Reshaping a nanobody against streptothricin hydrolase

The surface of streptothricin hydrolase covered by this nanobody was made mostly of loops, with a few strand residues and a helical tyrosine among them. It mixed small greasy patches with threonines and exposed backbone. All structures and outcomes described here were computed, and none was confirmed by experiment.

Target sequence: MTETAIEIAPDSALIVIDVQKGFDDASFWGPRNNPAAEENIAALMDAWRESGRPVVLVQHASLRTGSVLAPDRPGYALKDFVEERRHDAPLITKTVNSAFYGTPDLAAWLTARGIGQLVVVGIQTNMCVETTARMAGNLGYDVLVPLDATHTFDLAGPAGLSLTADELATATAVNLQGGGFARVVTTAGLLSAAGTAVGA

Starting nanobody: QVQLQESGGGLVQAGGSLRLSCAASGSIPSNAVMGWYRQAPGKEREFVAAISFIGIPQYADSVKGRFTISRDNAKNTVYLQMNSLKPEDTAVYYCAVIDLGGNAKYYWGQGTQVTVSS

The predicted pose of the binder on its target:
């Protein structure tokens, strides 16, 4: 990714998608990409807090029997590093991929605070992250996606096709930015910009 | 706290229809998911259908196209229209209210028997 100058609004919201313990279950999900995702998410959460910017947490409930993300399973819980960094962040719960279809109403929460810029991170790159970022773009937000603060898993498709997690992340980058829904950025670029934008 | 009253169960021939209702009362979470689970003899309780507060439904694969879930938020009531019933749909059907906040909580009804005869 080419790092360019990034302008981060003083009220830019960090949307932390579905960083839940169940995504560590390799027997359920298979191989994952990007082992640095959690470190990058933590760094962004810390930077947002230090600069006085809002953070929103999102938690996915799978209602399918046997899912590692079912609300009655230990995998439903947010990962510890996210819980430790929650503070006063609101929690959106959802049963579908878009956080905009969760509760409480994310769009209403953002509108009440005049927020127009979102940074979307979390799990899975090509699923809840991509769906939420794309919908945010459709809704007119200025959307930034540091893909190195996301991860996903290999995925089987139709007619014997399959893609690796890295191939899926590449497709997400192309779809989001090439389609005009979001700008694909890096965690390092955001951390640098957040440090310079923190000014009284 | 949350009280759930199910109705509409009974005996029906294969291919028939039933409509289940569940009214919730008490301290109902404002953003609760409402749904239906079922348990056949000797089997684990399994998901059938659920509907979010904003009206987004989800279905188990075995019932898609045959069952329709809906809710009336003003009455805190969830409905399950079950069409094209099969003998394998025979089970006790349990209404559920699910508070999804951080530590999820399930509230269960007492169950209503649905029996589908061939």
């Amino acid at each position: 990714m080419t790092e360019t100058a990034i302008e981060i609004a003083p009220d830019s919201a960090l949307i932390v998608i579905d960083v839940q313990k169940g995504f560590d279950d390799a027997s359920f999900w298979g191989p994952r990409n990007n082992p640095a995702a959690e470190e990058n998410i933590a760094a962004l959460m810390d930077a947002w807090r230090e600069s006085g910017r809002p953070v929103v947490l999102v938690q996915h409930a799978s209602l399918r029997t046997g899912s590692v993300l079912a609300p009655d399973r230990p995998g439903y819980a947010l990962k510890d590093f996210v819980e430790e960094r929650r503070h006063d962040a609101p929690l959106i719960t959802k049963t579908v991929n878009s956080a905009f279809y969760g509760t409480p109403d994310l769009a209403a929460w953002l509108t009440a605070r005049g927020i127009g810029q979102l940074v979307v991170v979390g799990i899975q790159t090509n699923m809840c992250v991509e769906t939420t970022a794309r919908m945010a773009g459709n809704l007119g937000y200025d959307v930034l996606v540091p893909l190195d603060a996301t991860h996903t898993f290999d995925l089987a498709g139709p007619a014997g096709l399959s893609l690796t997690a890295d191939e899926l992340a590449t497709a997400t980058a192309v779809n989001l930015q090439g389609g005009g829904f979001a700008r694909v950025v890096t965690t390092a670029g955001l951390l640098s910009a957040a440090g310079t934008a923190v000014g009284a | 706290q949350v009280q759930l009253q199910e109705s509409g169960g009974g005996l029906v021939q294969a291919g028939g229809s039933l409509r289940l209702s569940c009214a919730a009362s008490g301290s109902i979470p404002s953003n609760a998911v409402m749904g239906w689970y079922r348990q056949a003899p000797g089997k684990e309780r399994e998901f059938v259908a659920a509907i979010s507060f904003i009206g987004i439904p989800q279905y188990a694969d075995s019932v898609k196209g045959r069952f329709t879930i809906s809710r009336d938020n003003a009455k805190n009531t969830v409905y399950l229209q079950m069409n094209s019933l099969k003998p394998e749909d025979t089970a006790v059907y349990y209404c559920a209210v699910i508070d999804l906040g951080g530590n999820a909580k399930y509230y269960w009804g007492q169950g209503t028997q649905v029996t589908v005869s061939s």

Numbering runs sequentially along each chain and follows no antibody scheme. At the start, the binder's CDR3 lay against target A61, P71, D72, Y76 and T93, and its CDR2 against target T95, V96 and Y101. Binder N31 in CDR1 rested on target T103, and framework F47 met target L63 and T65. Each round altered the working design, meaning the best one so far, and was compared with it.

Round 1. With I98V installed, the binder was predicted to be inferior. In CDR3, I98 had only grazed target L63, whereas the shorter valine packed against target P71. The contacts did not explain the decline, and the swap was dropped.

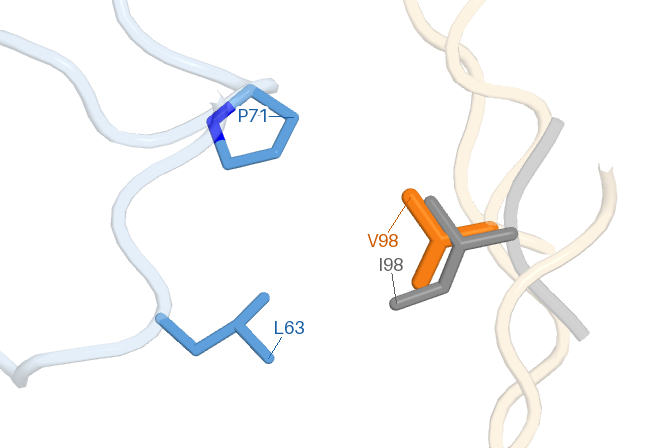
I98V near target L63 and P71, with the old side chain gray, the new one orange and target residues blue. Only one of the repeated predictions is pictured each time, with dashes for its possible hydrogen bonds; a bond that most other predictions lack is treated as absent in the text.

Round 2. L100Q+Y106S was tried, and binding dropped steeply, per model. In CDR3, L100 had nestled among target A61, P71 and T93 and made a backbone hydrogen bond to target Y76, while Y106 had covered target P71 and D72. The variant could not be placed reliably. Trading two large packing groups for polar ones plausibly cost it its grip, though their shares could not be separated.

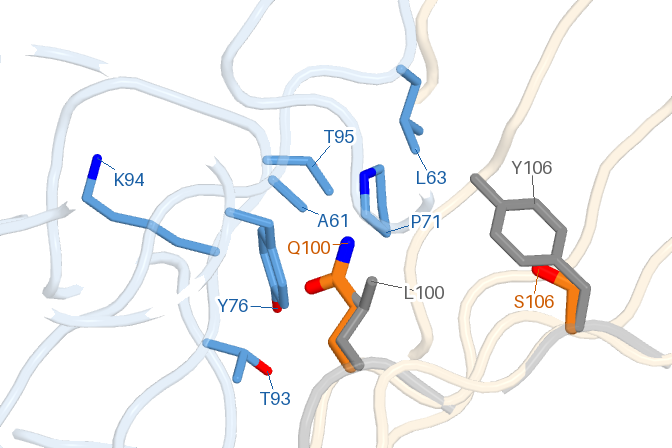
L100Q+Y106S laid onto the earlier pose, near target A61, P71, Y76 and T93.

Round 3. For Q58G+L100F, predicted binding was far lower, and no dependable pose emerged. Q58 in CDR2 had leaned on target T95 and hydrogen-bonded to its backbone. Glycine had no side chain to do either, and phenylalanine may have been too bulky for leucine's niche.

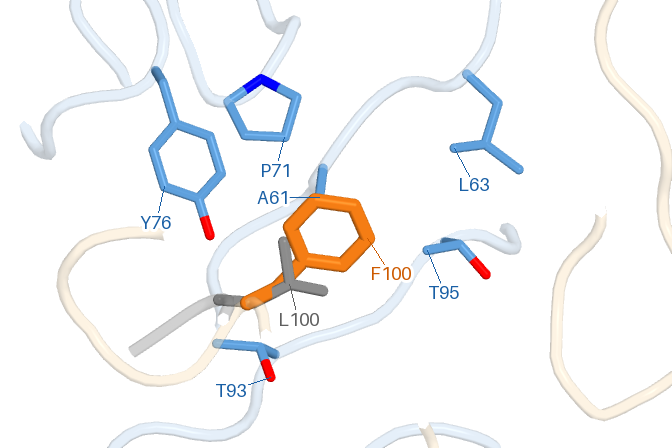
L100F among target A61, L63, P71, Y76, T93 and T95.

Round 4. The I56L+L100F pair sharply reduced predicted affinity. I56 in CDR2 had packed against target V96 and Y101, and the new arrangement was too uncertain to read. A second setback involving phenylalanine at binder position 100 cast suspicion on it, but it was never tested alone.

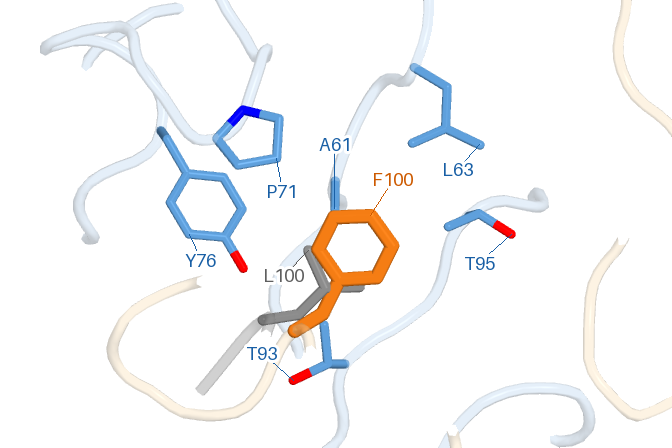
L100F beside target A61, P71, Y76 and T93.

Round 5. Against the target, V33Y+Y106H made for a much worse binder in the model, with no trustworthy pose. V33 in CDR1 had brushed target L63 and T95, where a tyrosine might have lacked room. Histidine also put a smaller, more polar ring where Y106 had met target P71 and D72. Either swap could have been responsible.

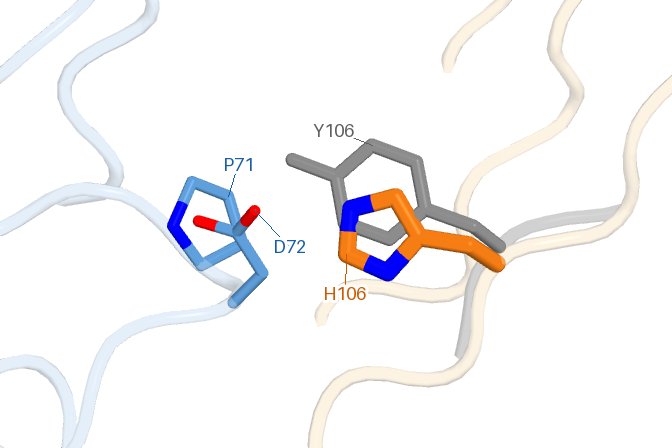
Y106H beside target P71 and D72.

Round 6. Introducing N31D increased predicted affinity. Aspartate rested on target T103 just as asparagine had, so the local contacts did not account for the gain. Elsewhere, binder G102 acquired a backbone hydrogen bond to target Q59, and binder I56 lost its packing on target Y101. This variant became the working design.

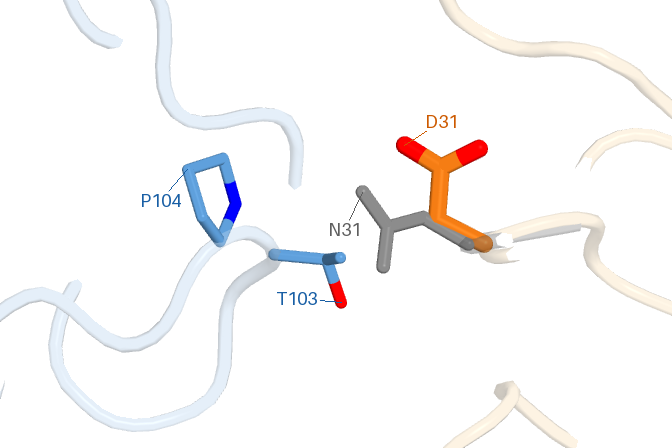
N31D beside target T103 and P104.

Round 7. With D31L+I98T installed, the binder was predicted to be far inferior and had no convincing placement. In the working design, D31 lay on target T103 and I98 on target P71. Threonine brought a hydroxyl to a nonpolar contact, a possible liability, but the leucine's effect could not be separated from it.

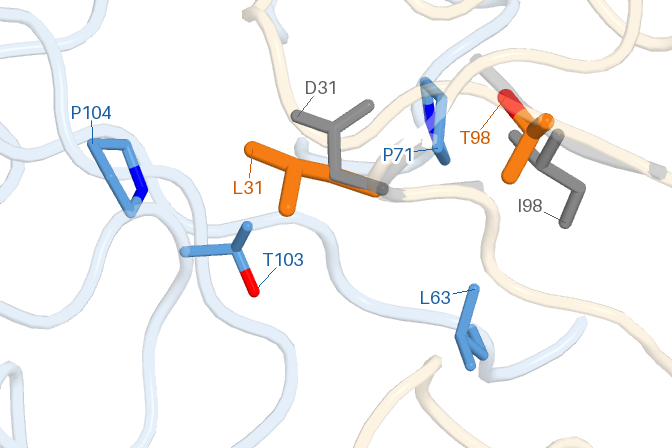
D31L+I98T laid onto the earlier pose, near target L63, P71, T103 and P104.

Round 8. Y106F was tried, and binding held about steady, per model. Phenylalanine covered target P71 and D72 as tyrosine had, although binder F47 lost its backbone hydrogen bond to target T65. The ring apparently mattered more than the hydroxyl. With nothing gained, the working design kept Y106.

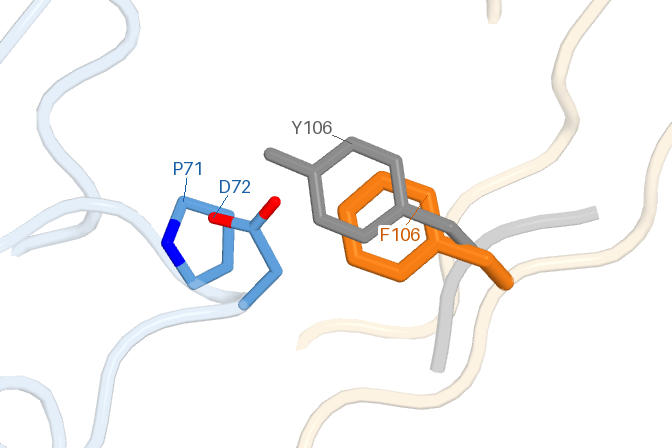
Y106F against target P71 and D72.

Round 9. For L100M, computed binding was lower. Methionine kept target A61, T93 and the backbone bond to Y76, but exchanged P71 for T95. Binder I56 regained target Y101, and binder D61 formed a salt bridge with target R64, yet these did not compensate. Leucine's forked end probably fitted against the proline better than an unbranched chain did.

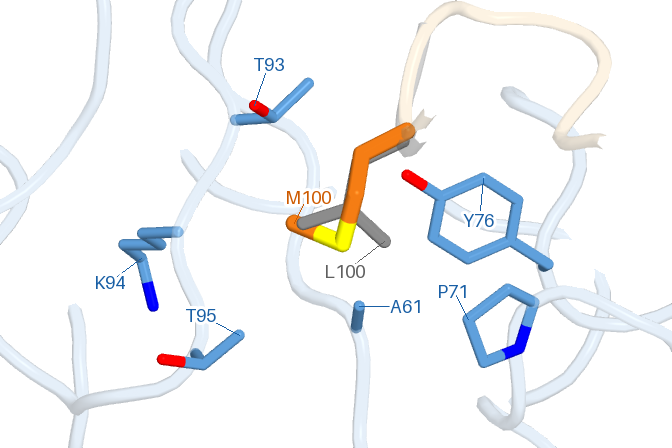
L100M among target A61, P71, Y76, T93 and T95.

Round 10. The Y106H substitution, now on its own, greatly reduced predicted affinity. Histidine still packed against target P71 but no longer against D72, while binder I56 recovered target Y101. Since phenylalanine had been tolerated, this patch seemed to prefer a larger, less polar ring.

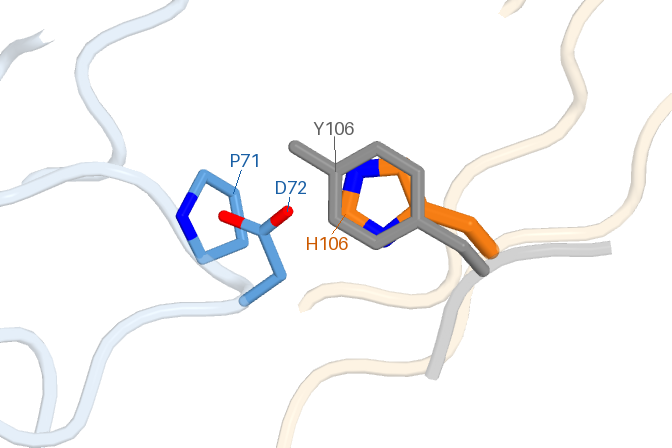
Y106H next to target P71 and D72.

Round 11. Against the target, Q58F+L100S made for a far worse predicted binder, whose position could not be settled. Phenylalanine could not reproduce glutamine's hydrogen bond to the backbone of target T95. Serine was probably too small and polar to fill the space among target A61, P71 and T93. Both losses may have contributed.

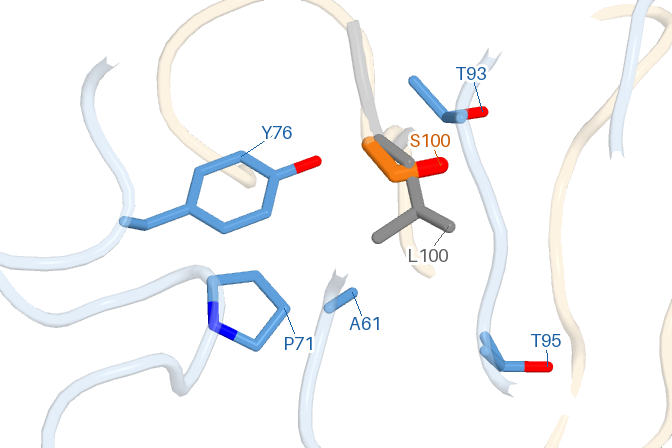
L100S laid onto the earlier pose, among target A61, P71, Y76, T93 and T95.

Round 12. Introducing G102R+Y106F left predicted affinity about unchanged. In CDR3, arginine kept glycine's backbone bond to target Q59, packed on L91 and formed a salt bridge with E83, but also approached the positive R86. F106 retained tyrosine's contacts, and binder G101 gained a backbone bond to target Y76. Attraction and repulsion may have cancelled, and neither swap was kept.

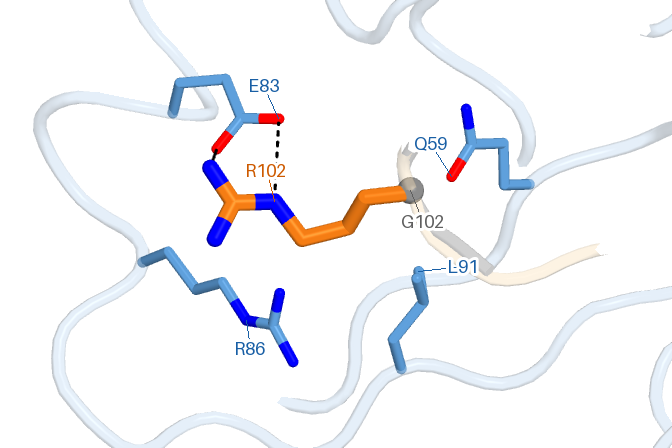
G102R near target Q59, E83, R86 and L91.

Round 13. With L100I+G102V installed, the binder was expected to be inferior. Isoleucine held target A61, T93 and the Y76 bond but, like methionine, missed P71. Valine gave up the backbone bond to target Q59 and only skimmed its surroundings. Either loss could have outweighed the new contacts, which were binder I56 packing on target Y101 and binder G101 bonding to target Y76.

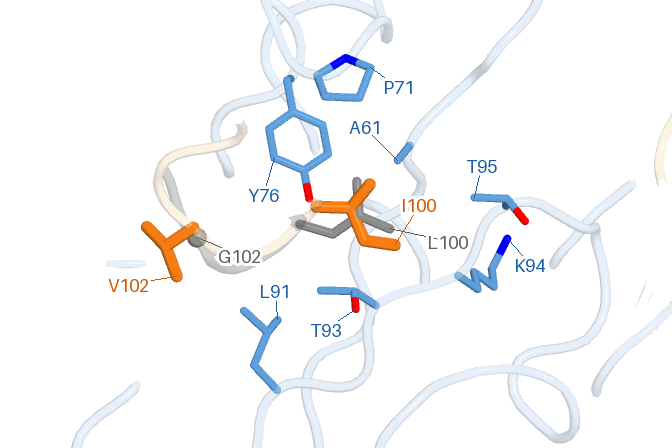
L100I+G102V near target A61, P71, Y76, L91 and T93.

Round 14. Q58R was tried, and binding fell, per model. Arginine packed against target L63, abandoning both the packing and the hydrogen bond that glutamine had made with T95. The shorter, neutral amide seemed better matched to that exposed backbone.

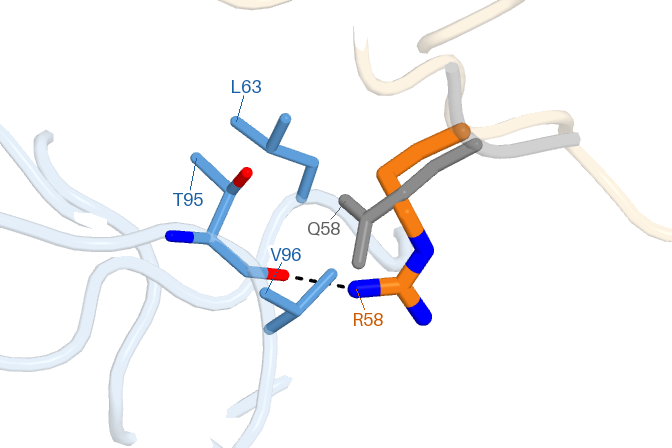
Q58R near target L63, T95 and V96.

Round 15. For G101S+Y106H, predicted binding was much lower. G101 in CDR3 had lightly touched target Q59, Y76, L91 and T93, and serine found no lasting contact. Binder G102 lost its bond to target Q59, though binder Q58 added one to target T95. Histidine reached both target P71 and D72 this time, but its poor showing alone in round 10 still made it a suspect.

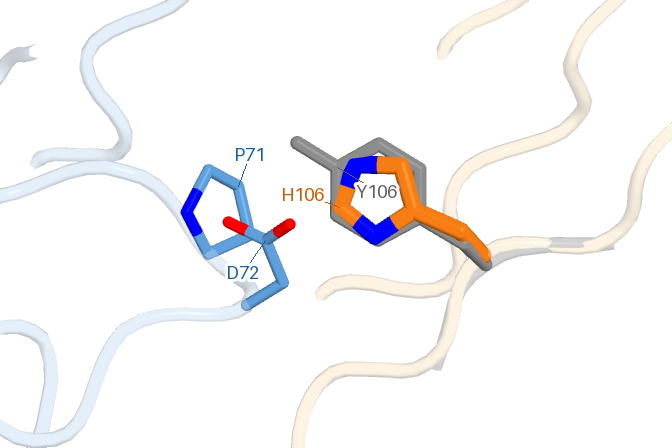
Y106H with target P71 and D72.

Round 16. The Y106R substitution markedly reduced modelled affinity. Arginine formed a salt bridge with target D72 but left P71. Binder Q58 also lost its packing on target T95, and binder G102 its bond to target Q59, while binder I56 regained target Y101. An exposed charge pair was apparently a poor replacement for an aromatic ring on proline.

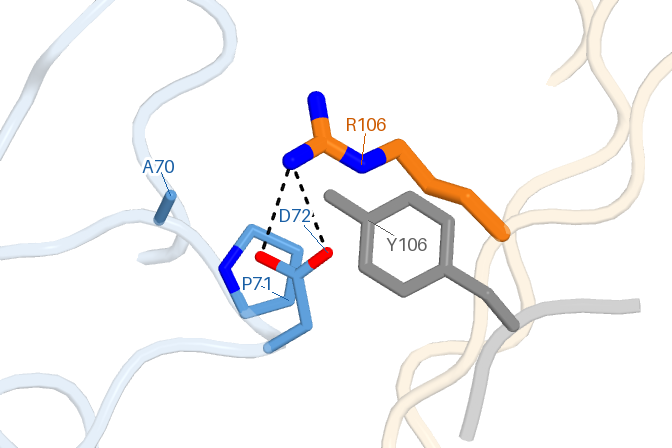
Y106R near target A70, P71 and D72.

Round 17. Against the target, D31Y+G101Y made for a better predicted binder. Binder Y31 extended the contact on target T103 to P104. Where glycine had hardly made contact, binder Y101 packed against target L91 and T93, hydrogen-bonded to the backbones of L91, T93 and T103, and made a further bond to T93. Binder I56 regained target Y101, while binder G102 lost its bond to target Q59. Tyrosine's broad ring and hydroxyl plausibly suited this mix of nonpolar and polar groups, but neither swap was tested alone. Both were carried forward.

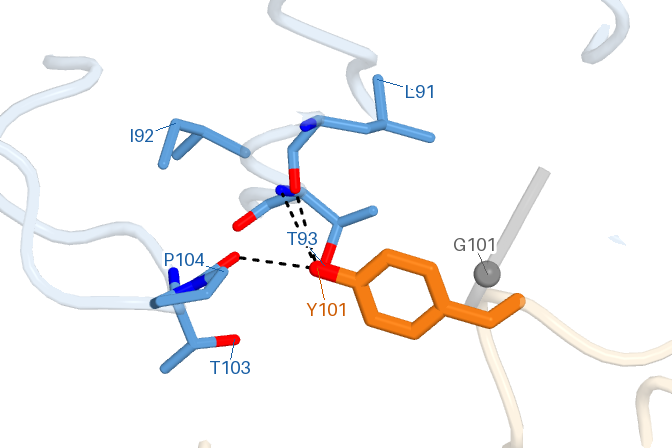
G101Y among target L91, I92, T93, T103 and P104.

The round 17 variant was the best overall, differing from the start by N31Y+G101Y. It was predicted to bind far better than the starting nanobody, with moderate confidence in the modelled interface.

Final nanobody: QVQLQESGGGLVQAGGSLRLSCAASGSIPSYAVMGWYRQAPGKEREFVAAISFIGIPQYADSVKGRFTISRDNAKNTVYLQMNSLKPEDTAVYYCAVIDLYGNAKYYWGQGTQVTVSS

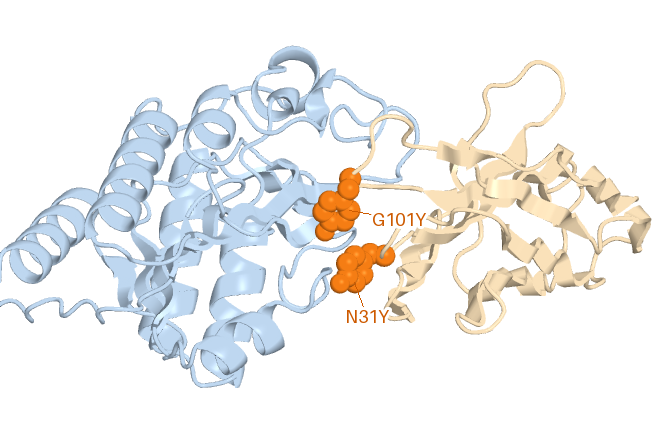
The whole final complex, with the target pale blue, the binder pale orange and side chains that differ from the start as orange spheres.

The predictions favored a binder that gripped the area around target P71 with its CDR3, using isoleucine at 98, leucine at 100 and tyrosine or phenylalanine at 106. They preferred glutamine at binder position 58, bonded to the backbone of target T95. They also favored tyrosines at binder positions 31 and 101, taken as a pair, covering target T103 and P104 and the strand from L91 to T93. Binder F47, I54 and I56 supplied further hydrophobic packing, and K105 lay against target P71, D72 and Y76, though their individual worth was not isolated.

The swaps to avoid, by these predictions, were histidine or arginine at binder position 106, arginine at 58, valine at 98 and any tested replacement for L100, of which only methionine was tried alone. New salt bridges never came with a predicted gain, and the models appeared to prefer snug packing supported by hydrogen bonds to the target's backbone.